# Fitting a minibinder to a halobacterial DNA-binding protein

A helical methionine with aromatic neighbors marks the binding site on this target, a DNA-binding protein from Halobacteria. The structures and every effect on binding come from a prediction model, so they are plausible guesses rather than measurements.

Target sequence: MAVEEPTILVVDDEADVTDLYATWLEDSYDVQRAYEGREALDMLDDEVDVVLLDRRMPGLSGDEVLAELRNRELHSRVVMVTAVKPDYDIIDMGFDDYLVKPVSKDDLYTTVGGMLTRVEYDAKMQEYFSLASKKAVLETEKDEDELHRNEQYQELQAEVERLRESVDDSRDDLDSHDDFVGAFRDLD

Starting binder: SVKRYKRLYLFALEVFQFLEKRYEIAVERGLTPHVIKQAYVYYRNARRDLERARKEYERAIEEEAQ

Backbone model:
């Protein structure tokens, strides 16, 4: 099995920003660049592992690109990298992490590395990590009193807790080998 | 900034709580050794990540206070 470099797509209409992020990441990754939303959608496929996506772009916005990526059911992890400060609207968005500009080279590497590590977990755990990231973002940007009064945040908290308490019926449960353990005891 | 380190710490805390719970359930229900071992490794790595994130957040707070 061949080991391939992960593919990162950087999407930002500010060419200097796109080129800077791409230059930073090219030391370690296969980097693709898109300077507008339509271009990004034309480049998206199953080979793109992580998308770094600005929200505010002329024409097709980052929010619209994200929605289309999720409608296509692509597995790419999406990190919003934008000057737009997060608000409660992020809860319904389908991204995996949210970085507020300005970002450093270290920030991008830490975040991309984290996104790539998430693929080693099952889909339910990956969903949990995305919700946990949104929760952390809001808790950092909003006052505690405001958060406790917001219904969208309360629903996010409840979903995070629900997922934490649920037993995942994924491949891990299928690998429990109840038959194997039982057979072993029978031989004894 | 301090906000960035706070965000990373809060995320690491959520991940740790989730993976700790999964490890506890795997042990409590007596799942196979392979499943328990993998759950333990995830839990251990999350614990280490949380401790690192906490220290970095605490350092960032102290630097801002200066």
């Amino acid at each position: 099995m061949a080991v391939e470099e992960p593919t990162i797509l950087v999407v930002d209409d500010e060419a200097d920003v796109t080129d800077l992020y791409a230059t930073w990441l090219e030391d370690s990754y296969d980097v693709q660049r898109a300077y507008e939303g339509r271009e990004a959608l034309d480049m998206l496929d199953d080979e793109v592992d992580v998308v770094l996506l600005d929200r505010r772009m002329p024409g097709l916005s980052g929010d619209e690109v994200l929605a289309e990526l999720r409608n296509r059911e692509l597995h790419s992890r999406v990190v919003m990298v934008t000057a737009v400060k997060p608000d409660y609207d992020i809860i319904d968005m389908g991204f995996d992490d949210y970085l507020v500009k300005p970002v450093s080279k270290d920030d991008l590497y830490t975040t991309v590395g984290g996104m790539l590590t998430r693929v080693e977990y099952d889909a339910k755990m990956q969903e949990y990590f995305s919700l946990a990231s949104k929760k952390a973002v809001l808790e950092t940007e909003k006052d505690e009193d405001e958060l406790h009064r917001n219904e969208q945040y309360q629903e996010l908290q409840a979903e995070v807790e629900r997922l934490r308490e649920s037993v995942d019926d994924s491949r891990d449960d299928l690998d429990s080998h109840d038959d194997f353990v039982g057979a072993f005891r029978d031989l004894d | 900034s301090v906000k960035r380190y706070k965000r990373l710490y809060l995320f690491a805390l959520e991940v740790f709580q989730f993976l700790e719970k999964r490890y506890e359930i795997a042990v409590e229900r007596g799942l196979t050794p392979h499943v328990i071992k993998q759950a333990y490794v995830y839990y251990r790595n999350a614990r280490r990540d949380l401790e690192r994130a906490r220290k970095e957040y605490e350092r960032a707070i102290e630097e801002e206070a200066q």

The binder has 66 residues, and every higher number below belongs to the target. Its first helix runs along target A136, F129 and M125, while its second reaches Y121. Each candidate is built on and compared with the reference, the best design so far.

## 1. Q17E+F18L+V35E

Binder Q17 grazes target R164, F18 nestles among M125, Y128, L163 and R164, and V35 meets D175. In this mutant, predicted binding is greatly diminished. E17 finds no steady partner, E35 pairs with R171, and L18 touches only M125 and V167, while binder Y42 loses M125. Leucine may cover this patch less well than a ring, though the changes cannot be separated.

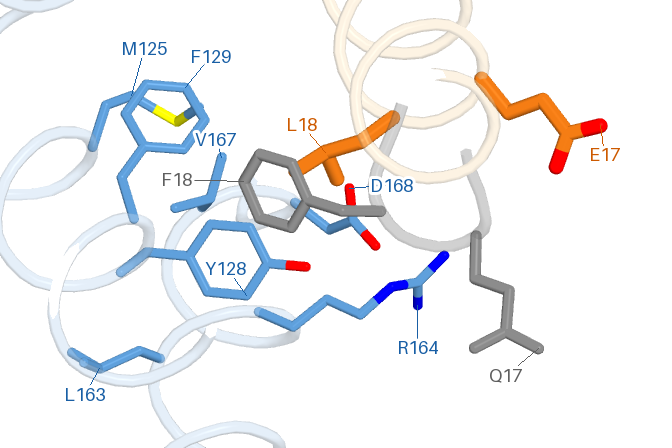
F18L and Q17E near target M125, Y128 and R164, with old side chains gray, new ones orange and target residues blue. In every panel, a dashed line is a polar contact in that particular model; some don't hold up in repeat predictions, and the text doesn't count them.

## 2. V15F+R22Y+T32N

V15 rests against target F129, R22 lies on M125 and forms a salt bridge with D122, and loop residue T32 has no steady contact. When these changes enter the reference, modelled binding is severely weakened. No reliable pose emerges, so crowding at 15 and the lost charge at 22 are only possible causes.

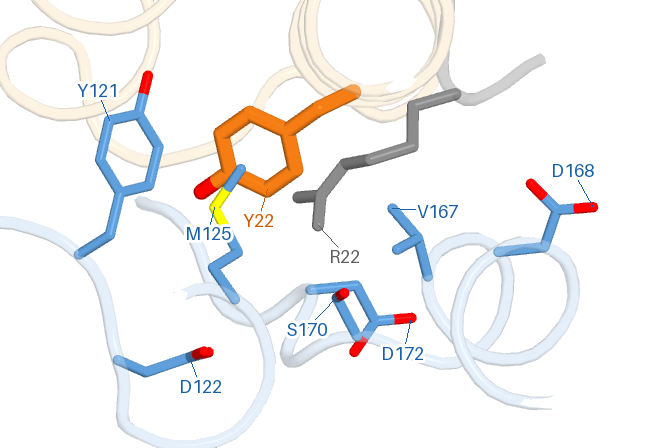
R22Y beside target Y121, D122 and M125.

## 3. K6M+Y42I

K6 brushes target E139 and T140, while Y42, on the second helix, covers Y121 and M125. My expectation is that this pair weakens binding sharply. The model cannot place the binder with confidence. Perhaps isoleucine is too short to stand in for the ring, but neither change is isolated.

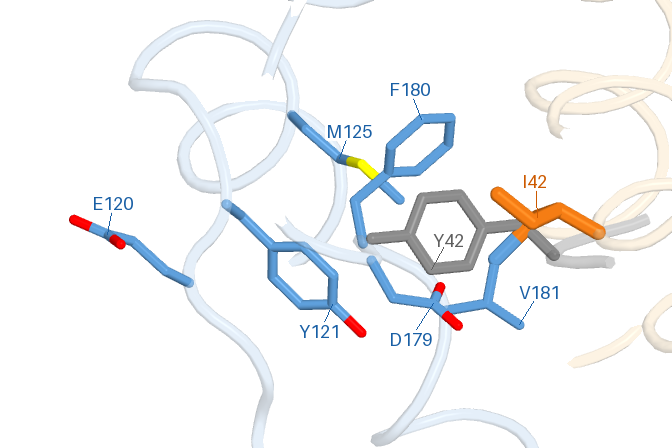
Y42I near target Y121 and M125.

## 4. Q17E

Here the glutamine that skims target R164 changes alone. The mutant's predicted binding is diminished. E17 does form a salt bridge with R164, so the contacts don't explain the loss. An added charge pair is no guarantee of a gain.

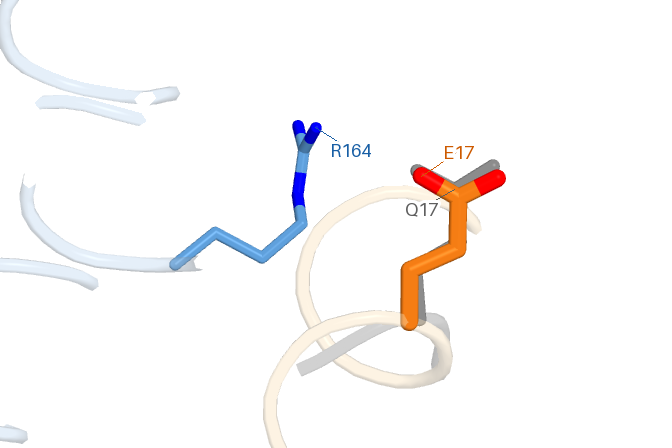
Q17E facing target R164.

## 5. F18M+K21Q+L31A

F18 occupies the patch around target M125 and Y128, K21 just reaches R164, and L31 has no lasting partner. With these changes introduced, computed binding is weakened. The pose shifts, M18 keeps most of the patch but loses L163, and Q21 and A31 make no steady contact. Binder L19 gains M125 while F11 loses R118. A flexible methionine may anchor the helix less firmly than a ring, though it does not act alone here.

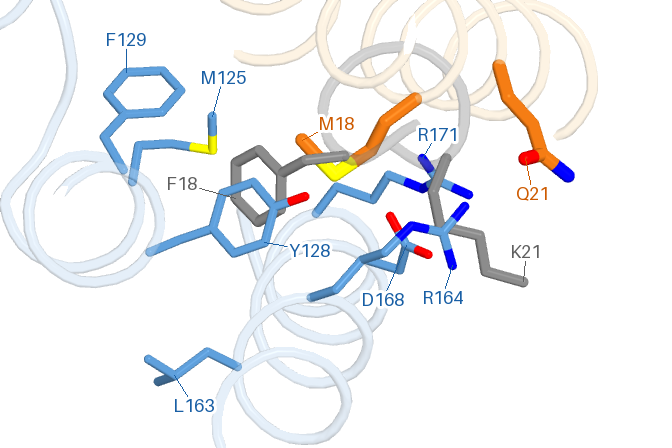
F18M and K21Q near target M125, Y128 and R164.

## 6. F18N

This time only the ring touching target M125, Y128, L163 and R164 is replaced. My guess from the model is that F18N weakens binding drastically. There is no trustworthy pose, plausibly because a small polar amide cannot cover so greasy a surface.

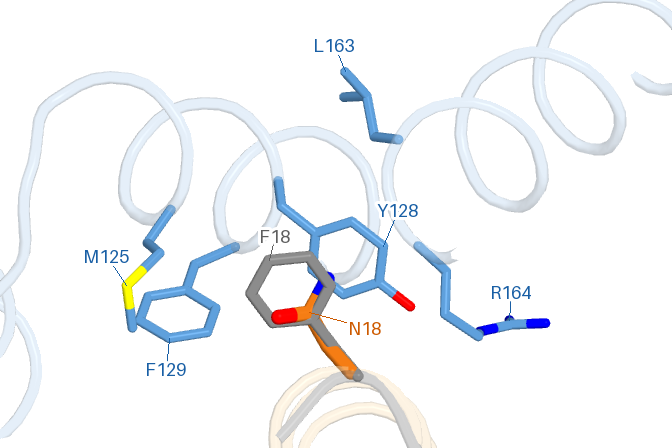
F18N laid onto the reference pose, beside target M125, Y128 and L163.

## 7. R4K

R4 lies against target D107, pairs with its charge and hydrogen-bonds to the P102 backbone. In the mutant, predicted binding is preserved. The pose shifts and K4 retains just the salt bridge, suggesting that the charge matters more than arginine's extra contacts. The reference stays as it is.

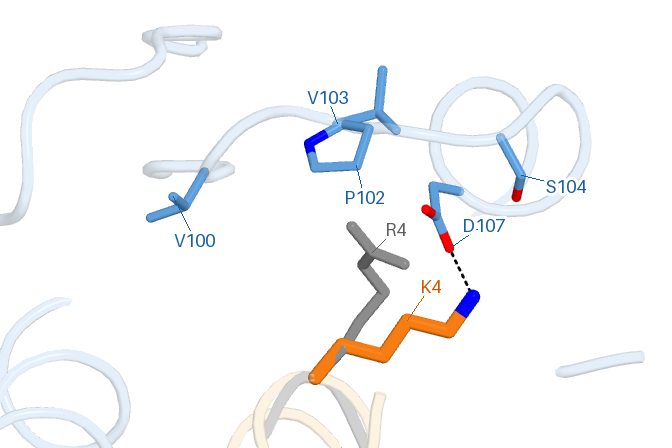
R4K near target P102 and D107.

## 8. K6M+L19M

K6 sits at the fringe of target E139 and T140, and L19 only skims Y121 and M125. When both methionines enter the reference, predicted binding is improved. In a shifted pose, M6 leans on T140 and M19 settles against M125 and F129, while binder Q17 and K21 engage R164. The unbranched chain at 19 may reach into that hydrophobic patch better, although either change could be responsible. Both are carried forward.

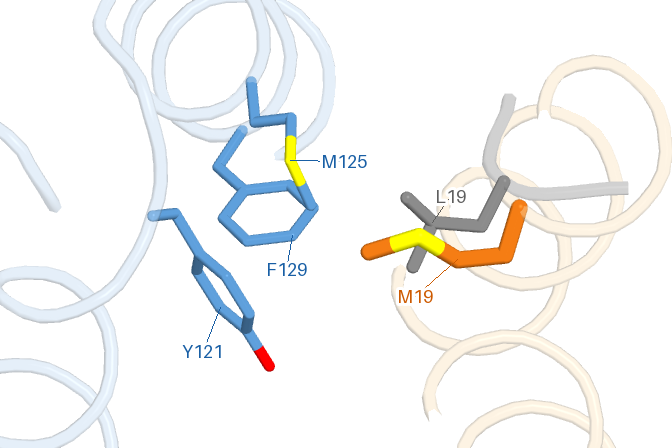
L19M among target Y121, M125 and F129.

## 9. R7Q+F18S

R7 stretches over target A136, V137 and T140 and pairs with D97, while F18 contacts M125, Y128 and R164. I expect these changes to weaken binding severely. The binder's placement becomes uncertain. Serine probably repeats asparagine's problem at 18, and losing the charge at 7 may add to it.

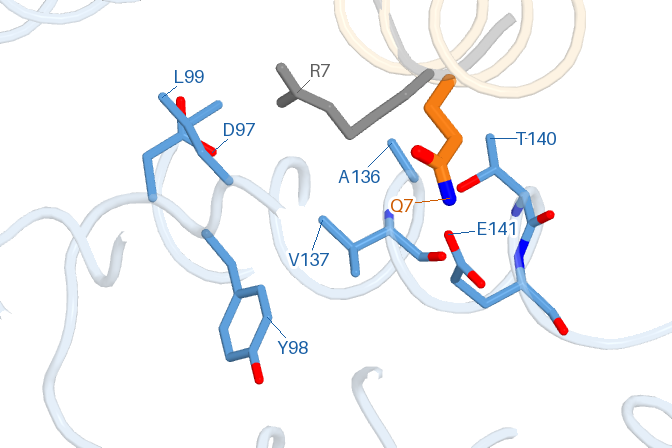
R7Q laid onto the reference pose, near target D97, A136, V137 and T140.

## 10. Q17E+F18Y+I25V

Q17 now hydrogen-bonds to target R164, F18 sits in its usual patch, and I25 grazes V167. This mutant shows enhanced predicted binding. The pose shifts, E17 forms a salt bridge with R164, Y18 adds V167 to the ring's contacts, and V25 fits against V167 and D168. Binder M19 gains Y121 and R29 bonds to the D168 backbone, although R22 loses D122.

Keeping a ring at 18 while extending contact toward V167 may be what helps. Q17E alone was unfavorable in the starting design, so context may matter, and no single change can take the credit. All three join the reference.

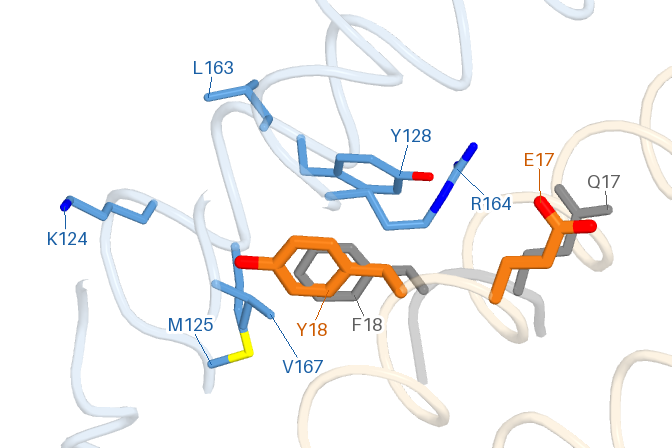
F18Y and Q17E near target M125, Y128, R164 and V167.

## 11. M6K

M6, which rests on target T140, reverts to lysine. With this change in the reference, modelled binding is improved. K6 only brushes E139 and T140, but binder R7 regains a backbone hydrogen bond to T140, and V35 meets L174 as L31 loses R171. Lysine may suit this acidic edge, and the gain in candidate 8 now looks more likely to have come from L19M. This becomes the reference.

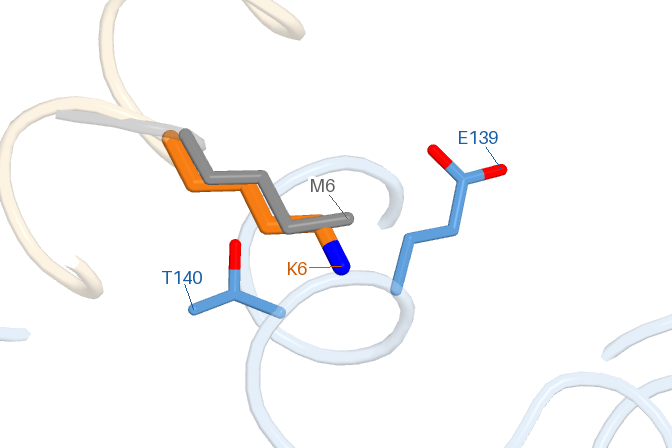
M6K beside target E139 and T140.

## 12. R7V

R7 pairs with target D97, spans A136, V137 and T140, and makes that backbone hydrogen bond. My guess from the model is that R7V weakens binding. The binder adopts a different pose, leaving V7 in faint contact with V167, D168 and D169. Arginine's length and charge probably help hold the helix in register.

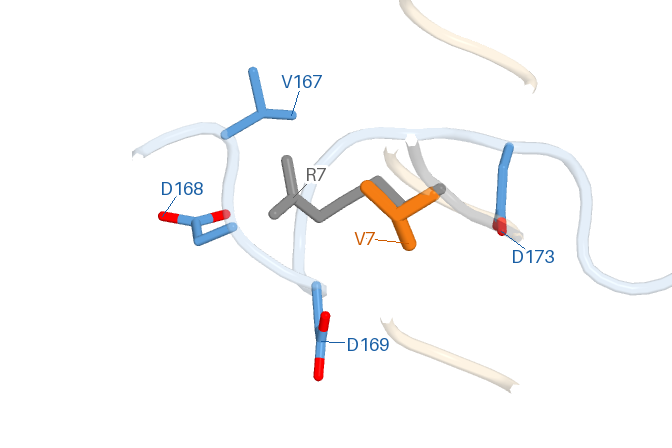
R7V near target V167, D168 and D169, with the old binder laid onto the new pose.

## 13. K37Y

K37, on the second helix, has no steady contact with the target. In the mutant, predicted binding is greatly diminished. Y37 finds no partner either, and binder V35 loses L174. The contacts hardly account for so large an effect.

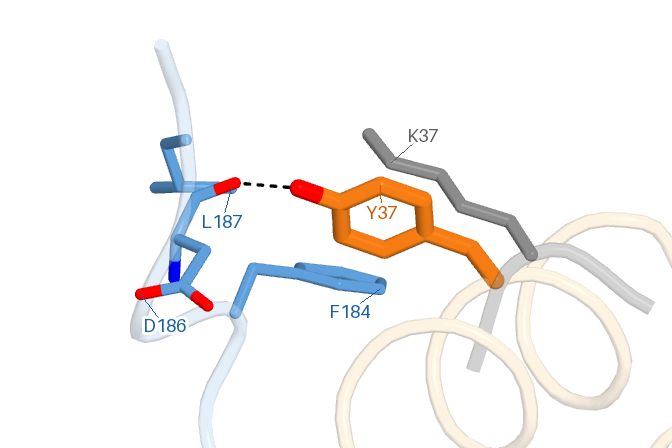
K37Y with target F184, D186 and L187.

## 14. Q38H

Q38 lies against target D178 and hydrogen-bonds to its backbone. When histidine is introduced here, computed binding is weakened. H38 touches H177 instead and the bond disappears, perhaps because the rigid ring cannot put a donor where glutamine does.

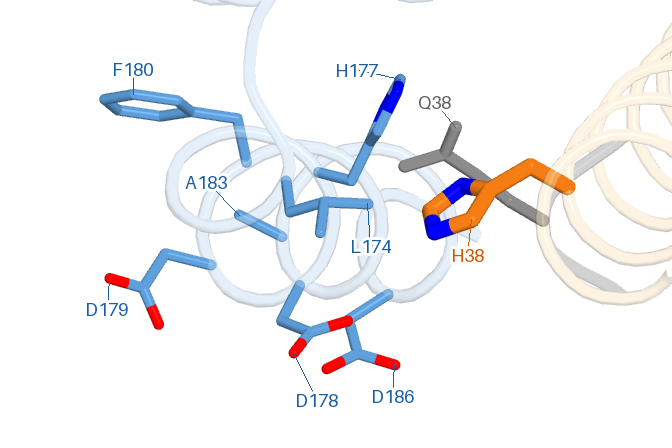
Q38H near target H177 and D178.

## 15. L10F

L10 contacts target A136 and E139. I expect L10F to weaken binding. F10 keeps the same partners, but the pose shifts, and binder M19 and V35 lose Y121 and L174, respectively. The extra bulk may nudge the helix at a cost to distant contacts.

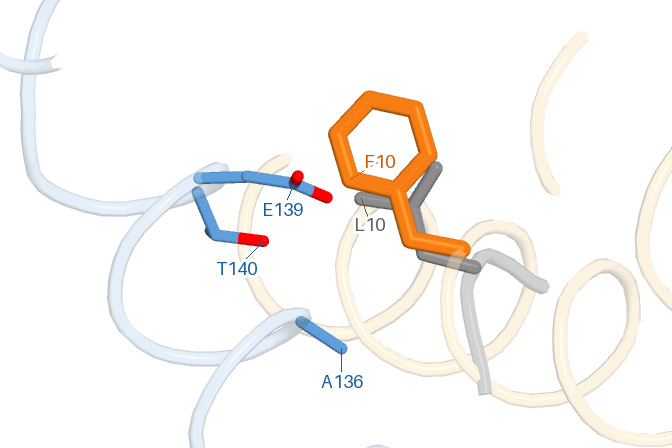
L10F beside target A136 and E139.

## 16. K21L

K21 runs along target R164 and forms a salt bridge with E165. The mutant's predicted binding is preserved. L21 touches R164 and V167, and binder R29 gains a bond to the D169 backbone, which together may offset the lost charge pair. The reference keeps lysine.

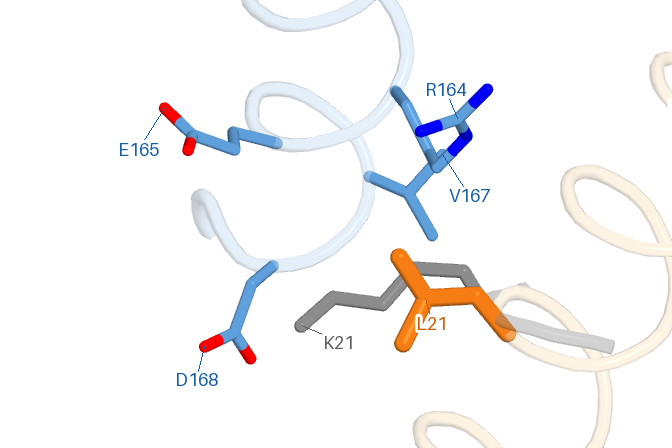
K21L near target R164, E165 and V167.

## 17. F11W

F11 is seated among target R118, F129, A132 and S133. When tryptophan takes its place, modelled binding is sharply weakened. W11 keeps those partners and even hydrogen-bonds to the F129 backbone, so the contacts offer no explanation. The larger ring may simply fit with strain.

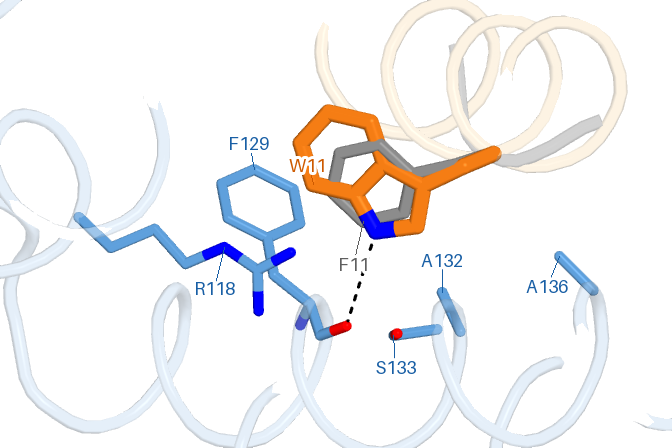
F11W among target R118, F129, A132 and S133.

## 18. E17D+Y42I+D49P

E17 pairs with target R164, Y42 covers Y121 and M125 and bonds to the G182 backbone, and D49 pairs with R185. My expectation is that this combination weakens binding greatly. D17 scarcely reaches R164, I42 only grazes V181, and P49 meets F184. New contacts form with F184 and D188, but binder M19 and R22 lose Y121 and M125, respectively. Shortened side chains and a proline within a helix are all plausible culprits.

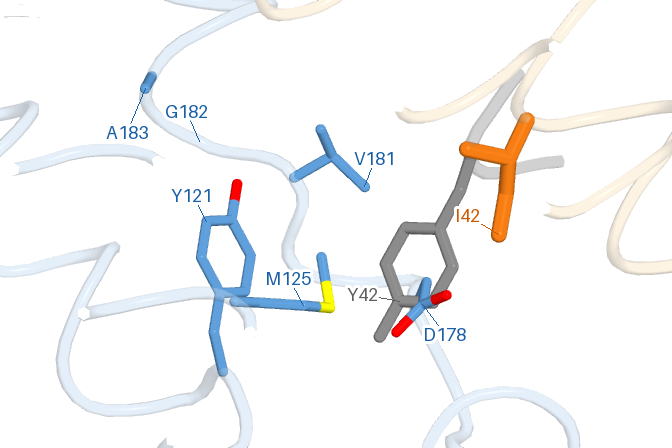
Y42I near target Y121, M125, V181 and G182.

## What the target wants

The best design is candidate 11, which differs from the start by Q17E+F18Y+L19M+I25V. Its predicted binding is far stronger, and its interface is modelled with confidence.

Final binder: SVKRYKRLYLFALEVFEYMEKRYEVAVERGLTPHVIKQAYVYYRNARRDLERARKEYERAIEEEAQ

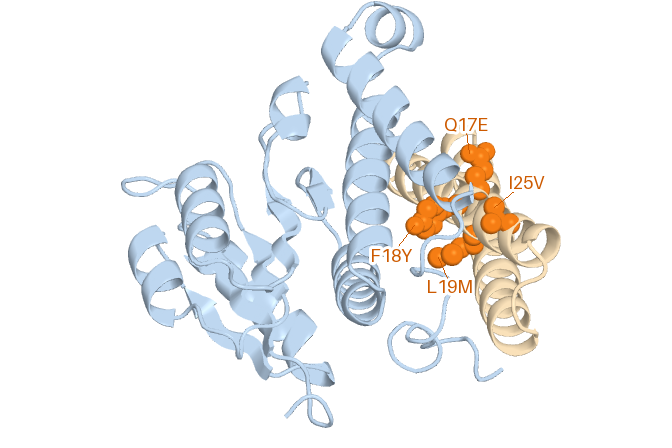
The final complex, with the target pale blue, the binder pale orange and side chains that differ from the start as orange spheres.

The predictions favor a hydrophobic center around target M125, Y128 and F129. On the binder, that means phenylalanine at 11, an aromatic ring at 18 and probably methionine at 19. Tyrosine at 42 also seems worth keeping, although it was only replaced alongside other changes. Leucine suits position 10, and valine at 25 fits beside target V167.

Around that center, they favor polar side chains with reach: R7 toward target D97, Q38 toward the D178 backbone and lysine at 6. Binder E14 pairs with K135 and R164 but was never varied, and E17 appears in a gain only with other changes. Position 4 accepts arginine or lysine, and 21 lysine or leucine.

The predictions argue against larger rings at 10 or 11, small polar residues at 18, valine at 7, histidine at 38 and tyrosine at 37, and against assuming that an extra salt bridge or hydrogen bond makes a better binder.